A glutamate on a helix sits in the middle of this binding site, a charged side chain in the company of a phenylalanine, an isoleucine and other nonpolar residues. It belongs to a response regulator from Drouetiella hepatica Uher 2000/2452, and the binder is a nanobody.

The target sequence, possibly one domain of the protein: MSRILVVDDFVDNLLFIKALFESEEYTVDTATSGFAAIDLVEELRPDVVLLDIFLSDMIGYTVVERIRQNPKLTETRIVLSTASSVLDESEAMASGADVFLRKPFDSDHLLVIVKKLCARNNDRQKIT

The starting nanobody: EVQLVESGGGLVQAGGSLRLSCVASGITFDNFYMAWYRQPPGNERDWVATISGDYILYADSVKGRFTVSRDNAKNTLYLQMNSLEPEDTATYYCWDYRREIWGQGTLVTVSS

Predicted structure:
């Protein structure tokens, strides 16, 4: 039911995260670039995007901006991540992301965060 | 060798303006990802603003007062600071995310 798009330059990271969430019955798609992510987010309208800030072709904030400016994607939640020790959480949150996580991830913590974000979308659909 | 050099700091009265410069040497400025940080006396560095290509972000505390710009021909990043407040007193640093280097900093002191 819930759909996740995972965006990271490193295929091994994508494969790990994909396997993690598929074991929890999520539909998972992957992208290795910001351009690919923008195309896929518009096509798939995922519930959650797990997005690396440092992509080879653009800063991940550009993907956040595209999602936030698209009225068909108002329900899409964004988790930003980075391995950078310098990047301030306040910068990541100023971009318009819902959550910021610093790598390396705790798998259990990542699952809890995504489950919460997906549950909020489902609850909003039930509200009349 | 790659270096970042900040300049333009100084003493200014509250309500005043300053423009900081960050000059990059030893780098080609064709695709940069840079930020301004500041370190108030006795405190940790705080994020101020980020620029990547035409994409610019500001911390809430400086929105509407500070403006980031660049001149690629001069390998220079600018921070225009208007309506300065005593809380803006800090050493201001530029940071290059791709090369992970800091400049030496330039001190801004805003007096009441």
């Amino acid at each position: 039911m819930s759909r996740i798009l995972v965006v990271d330059d490193f295929v091994d990271n994508l494969l790990f995260i994909k396997a993690l969430f598929e074991s929890e019955e999520y539909t998972v798609d992957t992208a290795t670039s910001g351009f690919a992510a923008i195309d896929l987010v518009e096509e798939l309208r995922p519930d959650v995007v797990l997005l690396d800030i440092f992509l080879s072709d653009m800063i991940g904030y550009t993907v956040v901006e595209r999602i936030r400016q698209n009225p068909k994607l108002t329900e899409t939640r964004i988790v930003l991540s980075t391995a950078s020790s310098v990047l301030d959480e306040s910068e990541a949150m100023a971009s318009g992301a819902d959550v910021f996580l610093r790598k390396p991830f705790d798998s259990d913590h990542l699952l809890v965060i995504v489950k919460k974000l997906c549950a909020r979308n489902n609850d909003r659909q039930k509200i009349t | 060798e790659v270096q970042l050099v900040e300049s333009g700091g100084g003493l200014v009265q509250a309500g005043g303006s300053l423009r900081l410069s960050c000059v990059a040497s030893g780098i080609t400025f064709d695709n940069f990802y840079m930020a301004w940080y500041r370190q108030p006396p006795g405190n940790e560095r705080d994020w101020v603003a980020t620029i990547s290509g035409d994409y610019i972000l500001y911390a809430d505390s400086v929105k509407g007062r500070f403006t980031v710009s660049r001149d690629n021909a001069k390998n220079t990043l600018y921070l225009q600071m208007n309506s300065l407040e005593p809380e803006d007193t800090a050493t201001y640093y530029c940071w290059d995310y791709r090369r992970e280097i800091w400049g030496q900093g330039t001190l801004v002191t805003v007096s009441s």

All structures and binding effects here are computed, not measured. Residues are numbered sequentially along each chain, not by an antibody scheme.

In the starting model, that glutamate, E91, takes hydrogen bonds from the binder's W47, T50 and Y97. The binder's Y33 rests on target F54 and I59, while its Y55 and L57 lie against the helical surface around target Y61. Framework residues Y37, W95 and W102 meet the target loop containing V86. Each step is compared with the parent, meaning the best design so far.

## Step 1: Y33A

With Y33A, in CDR1, predicted affinity falls sharply. The parent's tyrosine covers target F54 and I59, whereas the alanine variant cannot be placed on the target with confidence. A methyl group is probably too small to stand in for the ring on this nonpolar patch. The starting design remains the parent.

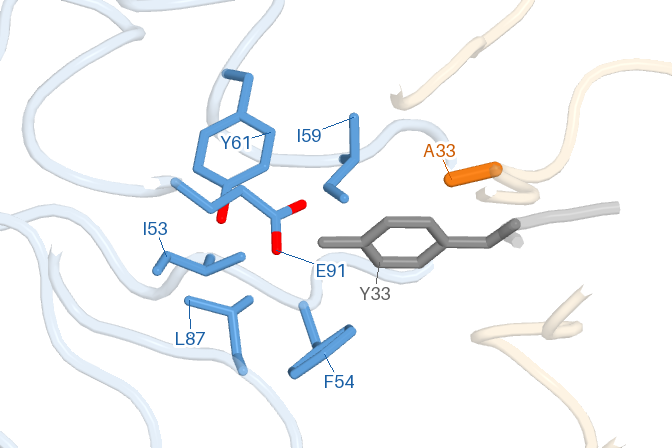
Y33A, with the old side chain in gray, the new one in orange and target residues, including F54, I59 and E91, in blue. Throughout, dashed lines are the polar contacts of just the one model drawn; the text counts only contacts that most of the models share.

## Step 2: Y33L+S52R

The Y33L+S52R variant is expected to be a much weaker binder and is dropped. In the parent, S52 of CDR2 joins Y33 against target I59; after the changes there is no reliable pose. Leucine keeps the nonpolar character but loses the flat ring, and arginine brings bulk and charge to a greasy spot. Either could be responsible.

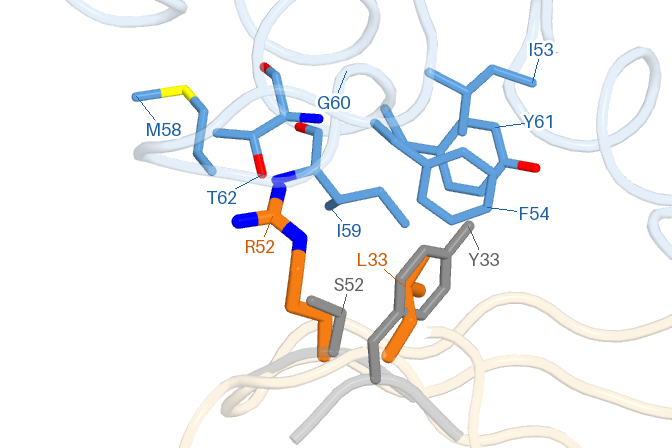
Y33L+S52R laid onto the parent's pose, near target F54, I59 and Y61.

## Step 3: Y33W

Y33W is predicted to be very harmful, so the tyrosine stays. Tryptophan is aromatic too, yet the packing on target F54 and I59 gives way to an uncertain docking. Taken with the alanine result, this suggests that the position needs a particular size and shape.

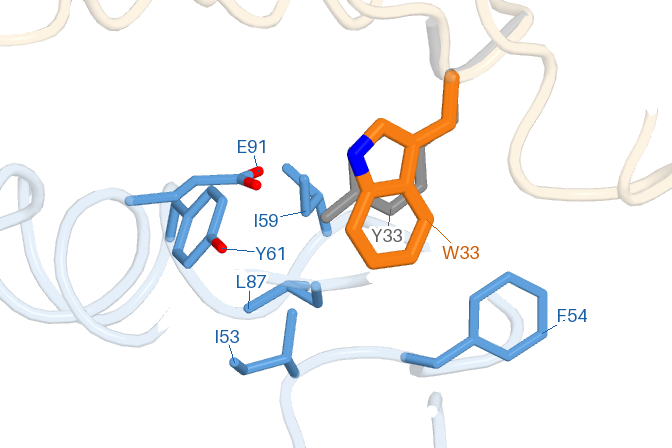
Y33W beside target F54, I59, L87 and E91.

## Step 4: Y97F

In CDR3, Y97F is predicted to destabilize the complex severely and is not kept. The parent's Y97 touches target F54 and L87 and hydrogen-bonds to E91. Phenylalanine lacks only the hydroxyl, but the model no longer settles on a binding mode. The bond to E91 appears to matter in this parent, plausibly because a carboxylate shielded from water needs donors from the protein.

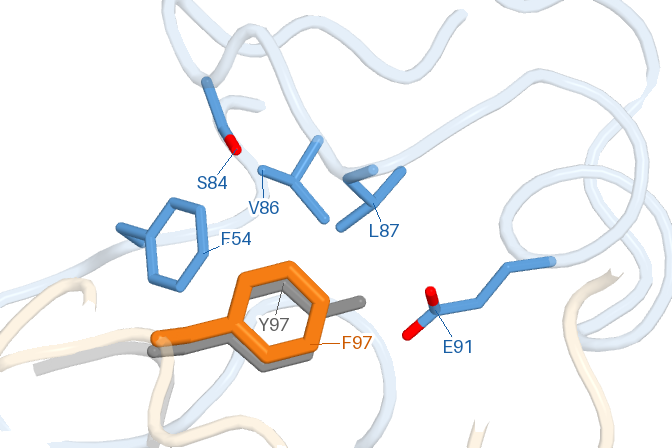
Y97F among target F54, S84, L87 and E91.

## Step 5: Y33H+S52V

The nanobody with Y33H+S52V is predicted to bind far more weakly, leaving the parent in place. Both original residues touch target I59, and the variant has no trustworthy pose to compare. Histidine offers a smaller, more polar ring, while valine puts a branched group where a small serine sits. Their effects cannot be separated here.

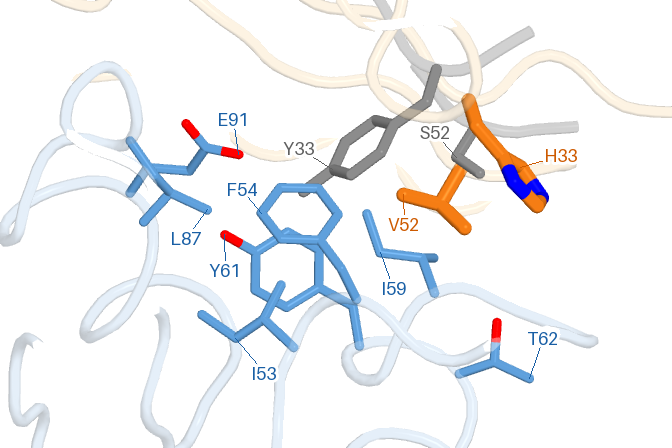
Y33H+S52V with target F54, I59, Y61 and E91.

## Step 6: Y33W+S52K+L57I

Predicted affinity drops steeply with Y33W+S52K+L57I, and none of these changes survives. They involve the contacts with target F54 and I59 as well as CDR2's L57, which lies against target Y61, E91, A94 and S95. No convincing complex emerges. Y33W does similar damage alone, so this says little about the lysine or isoleucine.

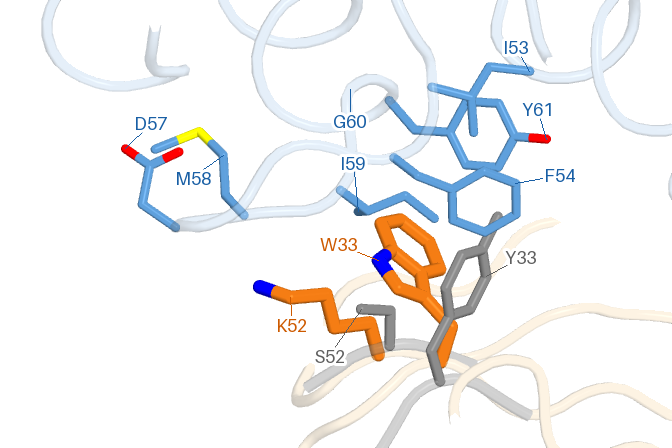
Y33W+S52K superimposed on the parent's pose, near target F54, I59 and Y61.

## Step 7: I56T+L57G

The CDR2 pair I56T+L57G is predicted to stabilize the complex, and the variant becomes the parent. Position 56 has no lasting contact with the target before or after, and glycine gives up all of leucine's packing on target Y61, E91, A94 and S95.

The new contacts appear elsewhere. Binder Y33 now touches and hydrogen-bonds to target E91, and binder Y55 reaches target I59. Meanwhile, the binder's Y97 lets go of target L87 and E91. Removing the leucine may let the nanobody settle differently, with Y33 taking over as a donor to the glutamate, although the threonine could contribute too.

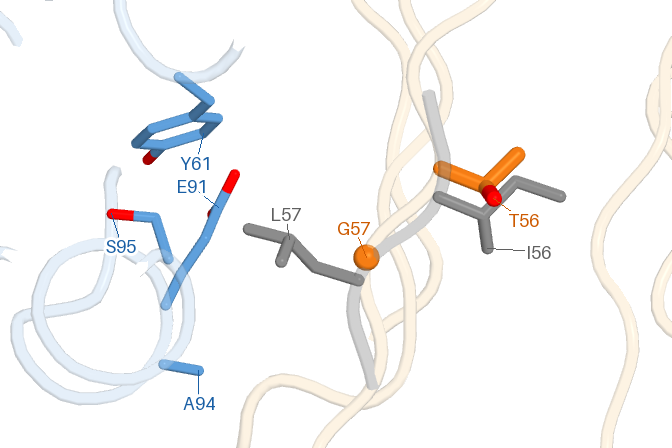
I56T+L57G opposite target Y61, E91, A94 and S95.

## Step 8: Y97E

Predicted affinity rises with Y97E, which is carried forward. In this parent, the tyrosine only leans on target F54. Glutamate keeps that contact and adds a hydrogen bond to target S84, while binder W47 loses touch with target D88 and S90.

Why does a drastic swap fare better than the gentle Y97F? The likely answer is the background. Y97 no longer bonds to target E91, so the position is free to take a side chain that can accept a hydrogen bond from the serine.

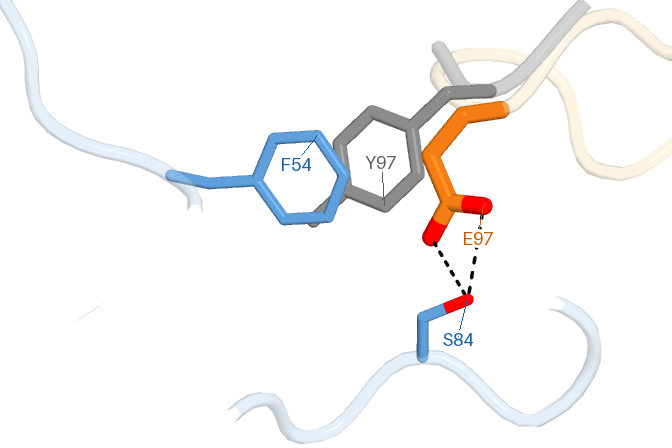
Y97E next to target F54 and S84.

## Step 9: G57N

G57N is predicted to be harmless but no real help, so the parent keeps its glycine. Where glycine makes no stable contact, asparagine hydrogen-bonds to the backbone of target A94, and binder W47 regains target D88 and S90. The added contacts do not explain the flat result, though a new hydrogen bond often only replaces one made with water.

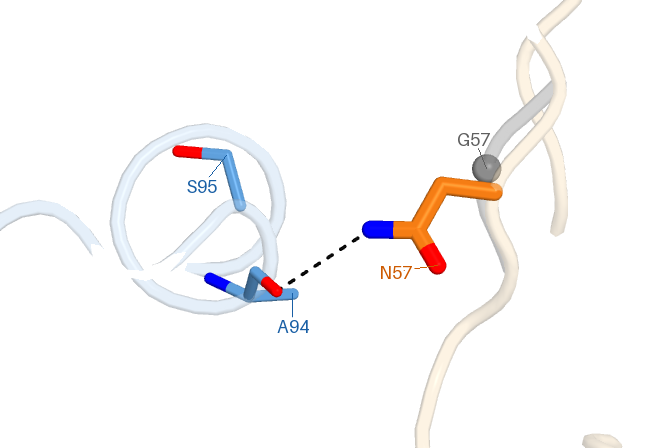
G57N alongside target A94 and S95.

## Step 10: Y55F

Y55F, in CDR2, leaves predicted affinity about where it is and is not adopted. Phenylalanine lies against target I59, Y61 and E65 just as tyrosine does, and binder Y37 and W47 pick up packing on target D88. The hydroxyl at position 55 seems dispensable.

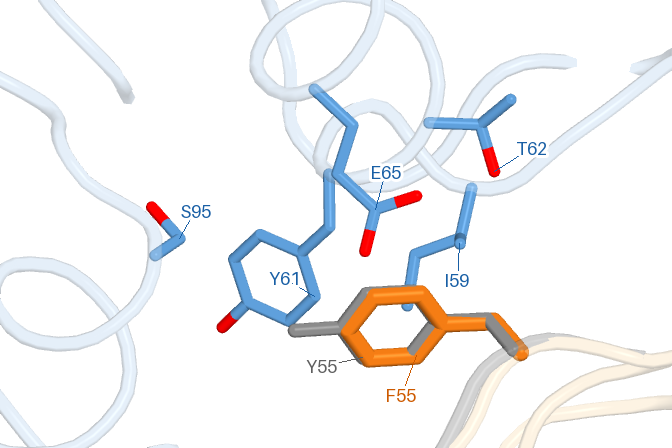
Y55F against target I59, Y61 and E65.

## Step 11: F32P+Y33D

Changing CDR1 by F32P+Y33D is predicted to be highly destabilizing, and the parent stands. Its F32 touches target F54, and its Y33 now spans target F54, I59, L87 and E91. The variant finds no dependable placement. Aspartate would replace a donor to E91 with a repelling negative charge, and proline could distort the loop, but neither is tested alone.

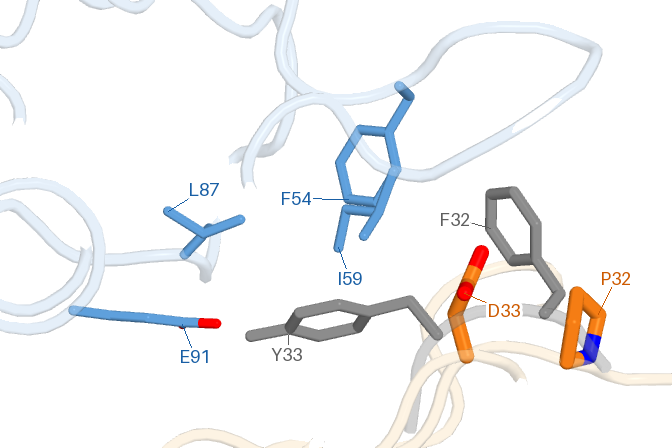
F32P+Y33D overlaid on the parent's pose, with target F54, I59, L87 and E91.

## Step 12: Y55L

The Y55L variant is expected to be a far weaker binder and is set aside. Leucine holds on to target Y61 but loses I59 and E65. Extra framework contacts with target D88 and S90 do not make up for it. Since phenylalanine is tolerated here, the position probably needs the reach and broad face of an aromatic ring.

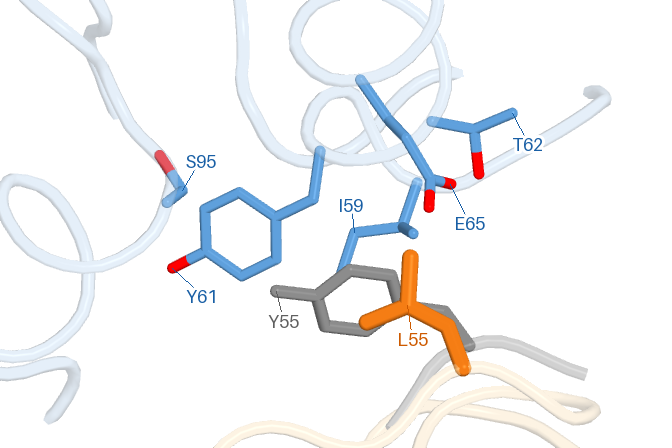
Y55L facing target I59, Y61 and E65.

## Step 13: F29L+D30G+G57N

With F29L+D30G+G57N, the nanobody is predicted to bind more tightly and takes over as parent. N57 again bonds to the backbone of target A94, which glycine does not contact. Binder Y37 and W47 gain packing on target D88, W47 also meets target S90, and binder F32 leaves target F54.

Positions 29 and 30, in CDR1, have no persistent target contact in either design. Yet G57N alone is neutral on the same parent, so they appear to matter, perhaps by altering the loop's shape, with or without help from the asparagine.

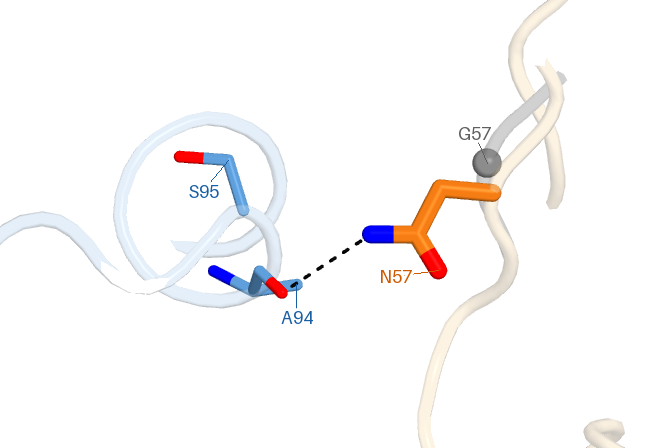
The G57N change of this step, near target A94 and S95.

## Step 14: N57L+E97F

N57L+E97F is predicted to be harmful, and both polar residues are retained. Leucine recovers its original packing on target Y61, E91, A94 and S95 at the cost of the backbone bond. Phenylalanine still touches target F54 and S84 but cannot hydrogen-bond to the serine. Binder Y33 also slips off target I59, and binder Y37 stops packing against target V86. The added nonpolar surface apparently fails to repay these losses, though each change's share is unknown.

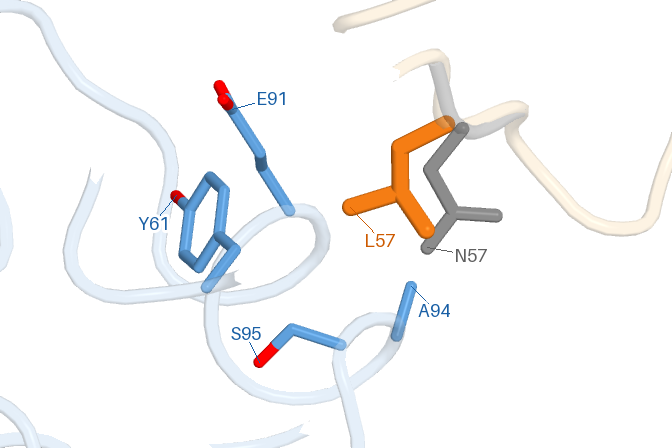
N57L beside target Y61, E91, A94 and S95.

## Step 15: Y33R+W95V

Much weaker binding is predicted for Y33R+W95V, so it is discarded. The changes remove the binder's ring between target F54, I59, L87 and E91, along with the CDR3 tryptophan on target V86. The resulting pose is too uncertain to read. Arginine could in principle pair with E91, but nothing suggests that this offsets losing both aromatics.

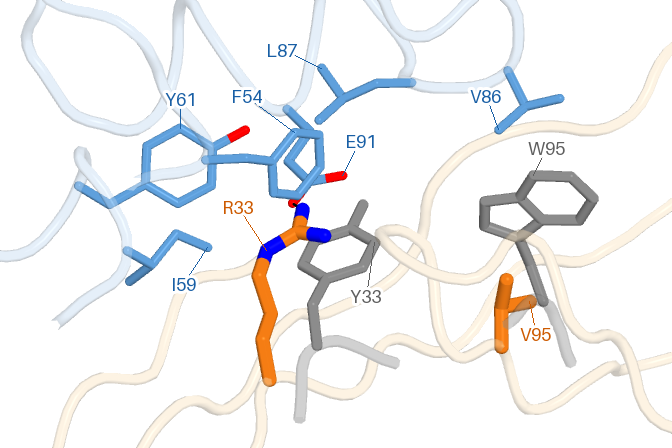
Y33R+W95V with target F54, I59, V86 and E91.

## Step 16: T50Y

T50Y, in CDR2, brings a large fall in predicted affinity, and the parent is unchanged. Threonine sits against target E91 and hydrogen-bonds to it; with tyrosine, no clear complex forms in the model. Both carry a hydroxyl, but tyrosine holds it much farther out, on a ring that probably does not fit.

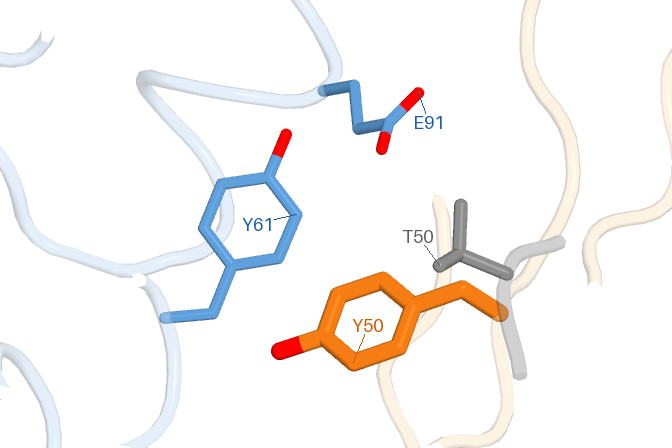
T50Y near target Y61 and E91.

## What the predictions favor

The best design comes from step 13 and is expected to be a much stronger binder than the start, from which it differs by F29L+D30G+I56T+L57N+Y97E.

Its sequence: EVQLVESGGGLVQAGGSLRLSCVASGITLGNFYMAWYRQPPGNERDWVATISGDYTNYADSVKGRFTVSRDNAKNTLYLQMNSLEPEDTATYYCWDERREIWGQGTLVTVSS

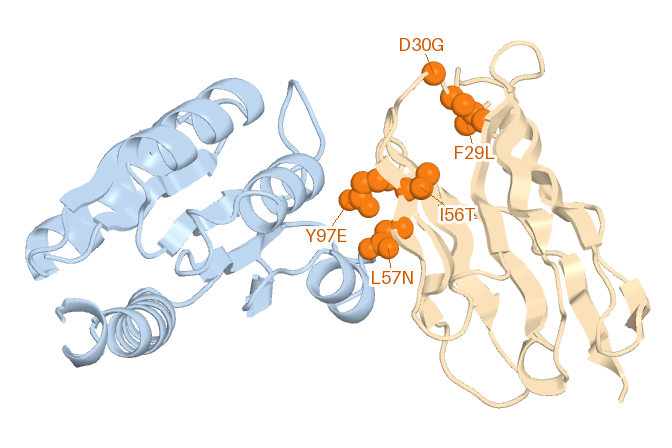
The whole final complex, with the target in pale blue, the binder in pale orange and side chains that differ from the start as orange spheres.

The predictions favor a binder that gives target E91 hydrogen-bond donors and covers the surrounding nonpolar surface with aromatic rings. Binder Y33 does both jobs, and every variant that replaces it fares far worse. W47 and the compact T50 are the binder's other donors. Position 55 needs a ring, tyrosine or phenylalanine, across target I59, Y61 and E65. Binder Y37, W95 and W102 cover target V86, and the small S52 meets target I59, though none of these is changed alone.

Once Y33 bonds to the glutamate, the predictions favor polar side chains at binder positions 97 and 57: a glutamate for target S84 and an asparagine for the backbone of target A94, although glycine at 57 does about as well in a direct comparison. They argue against a bulky residue at 50, leucine at 55, nonpolar replacements at 57 and 97 together, and removing a donor to target E91 when nothing takes its place.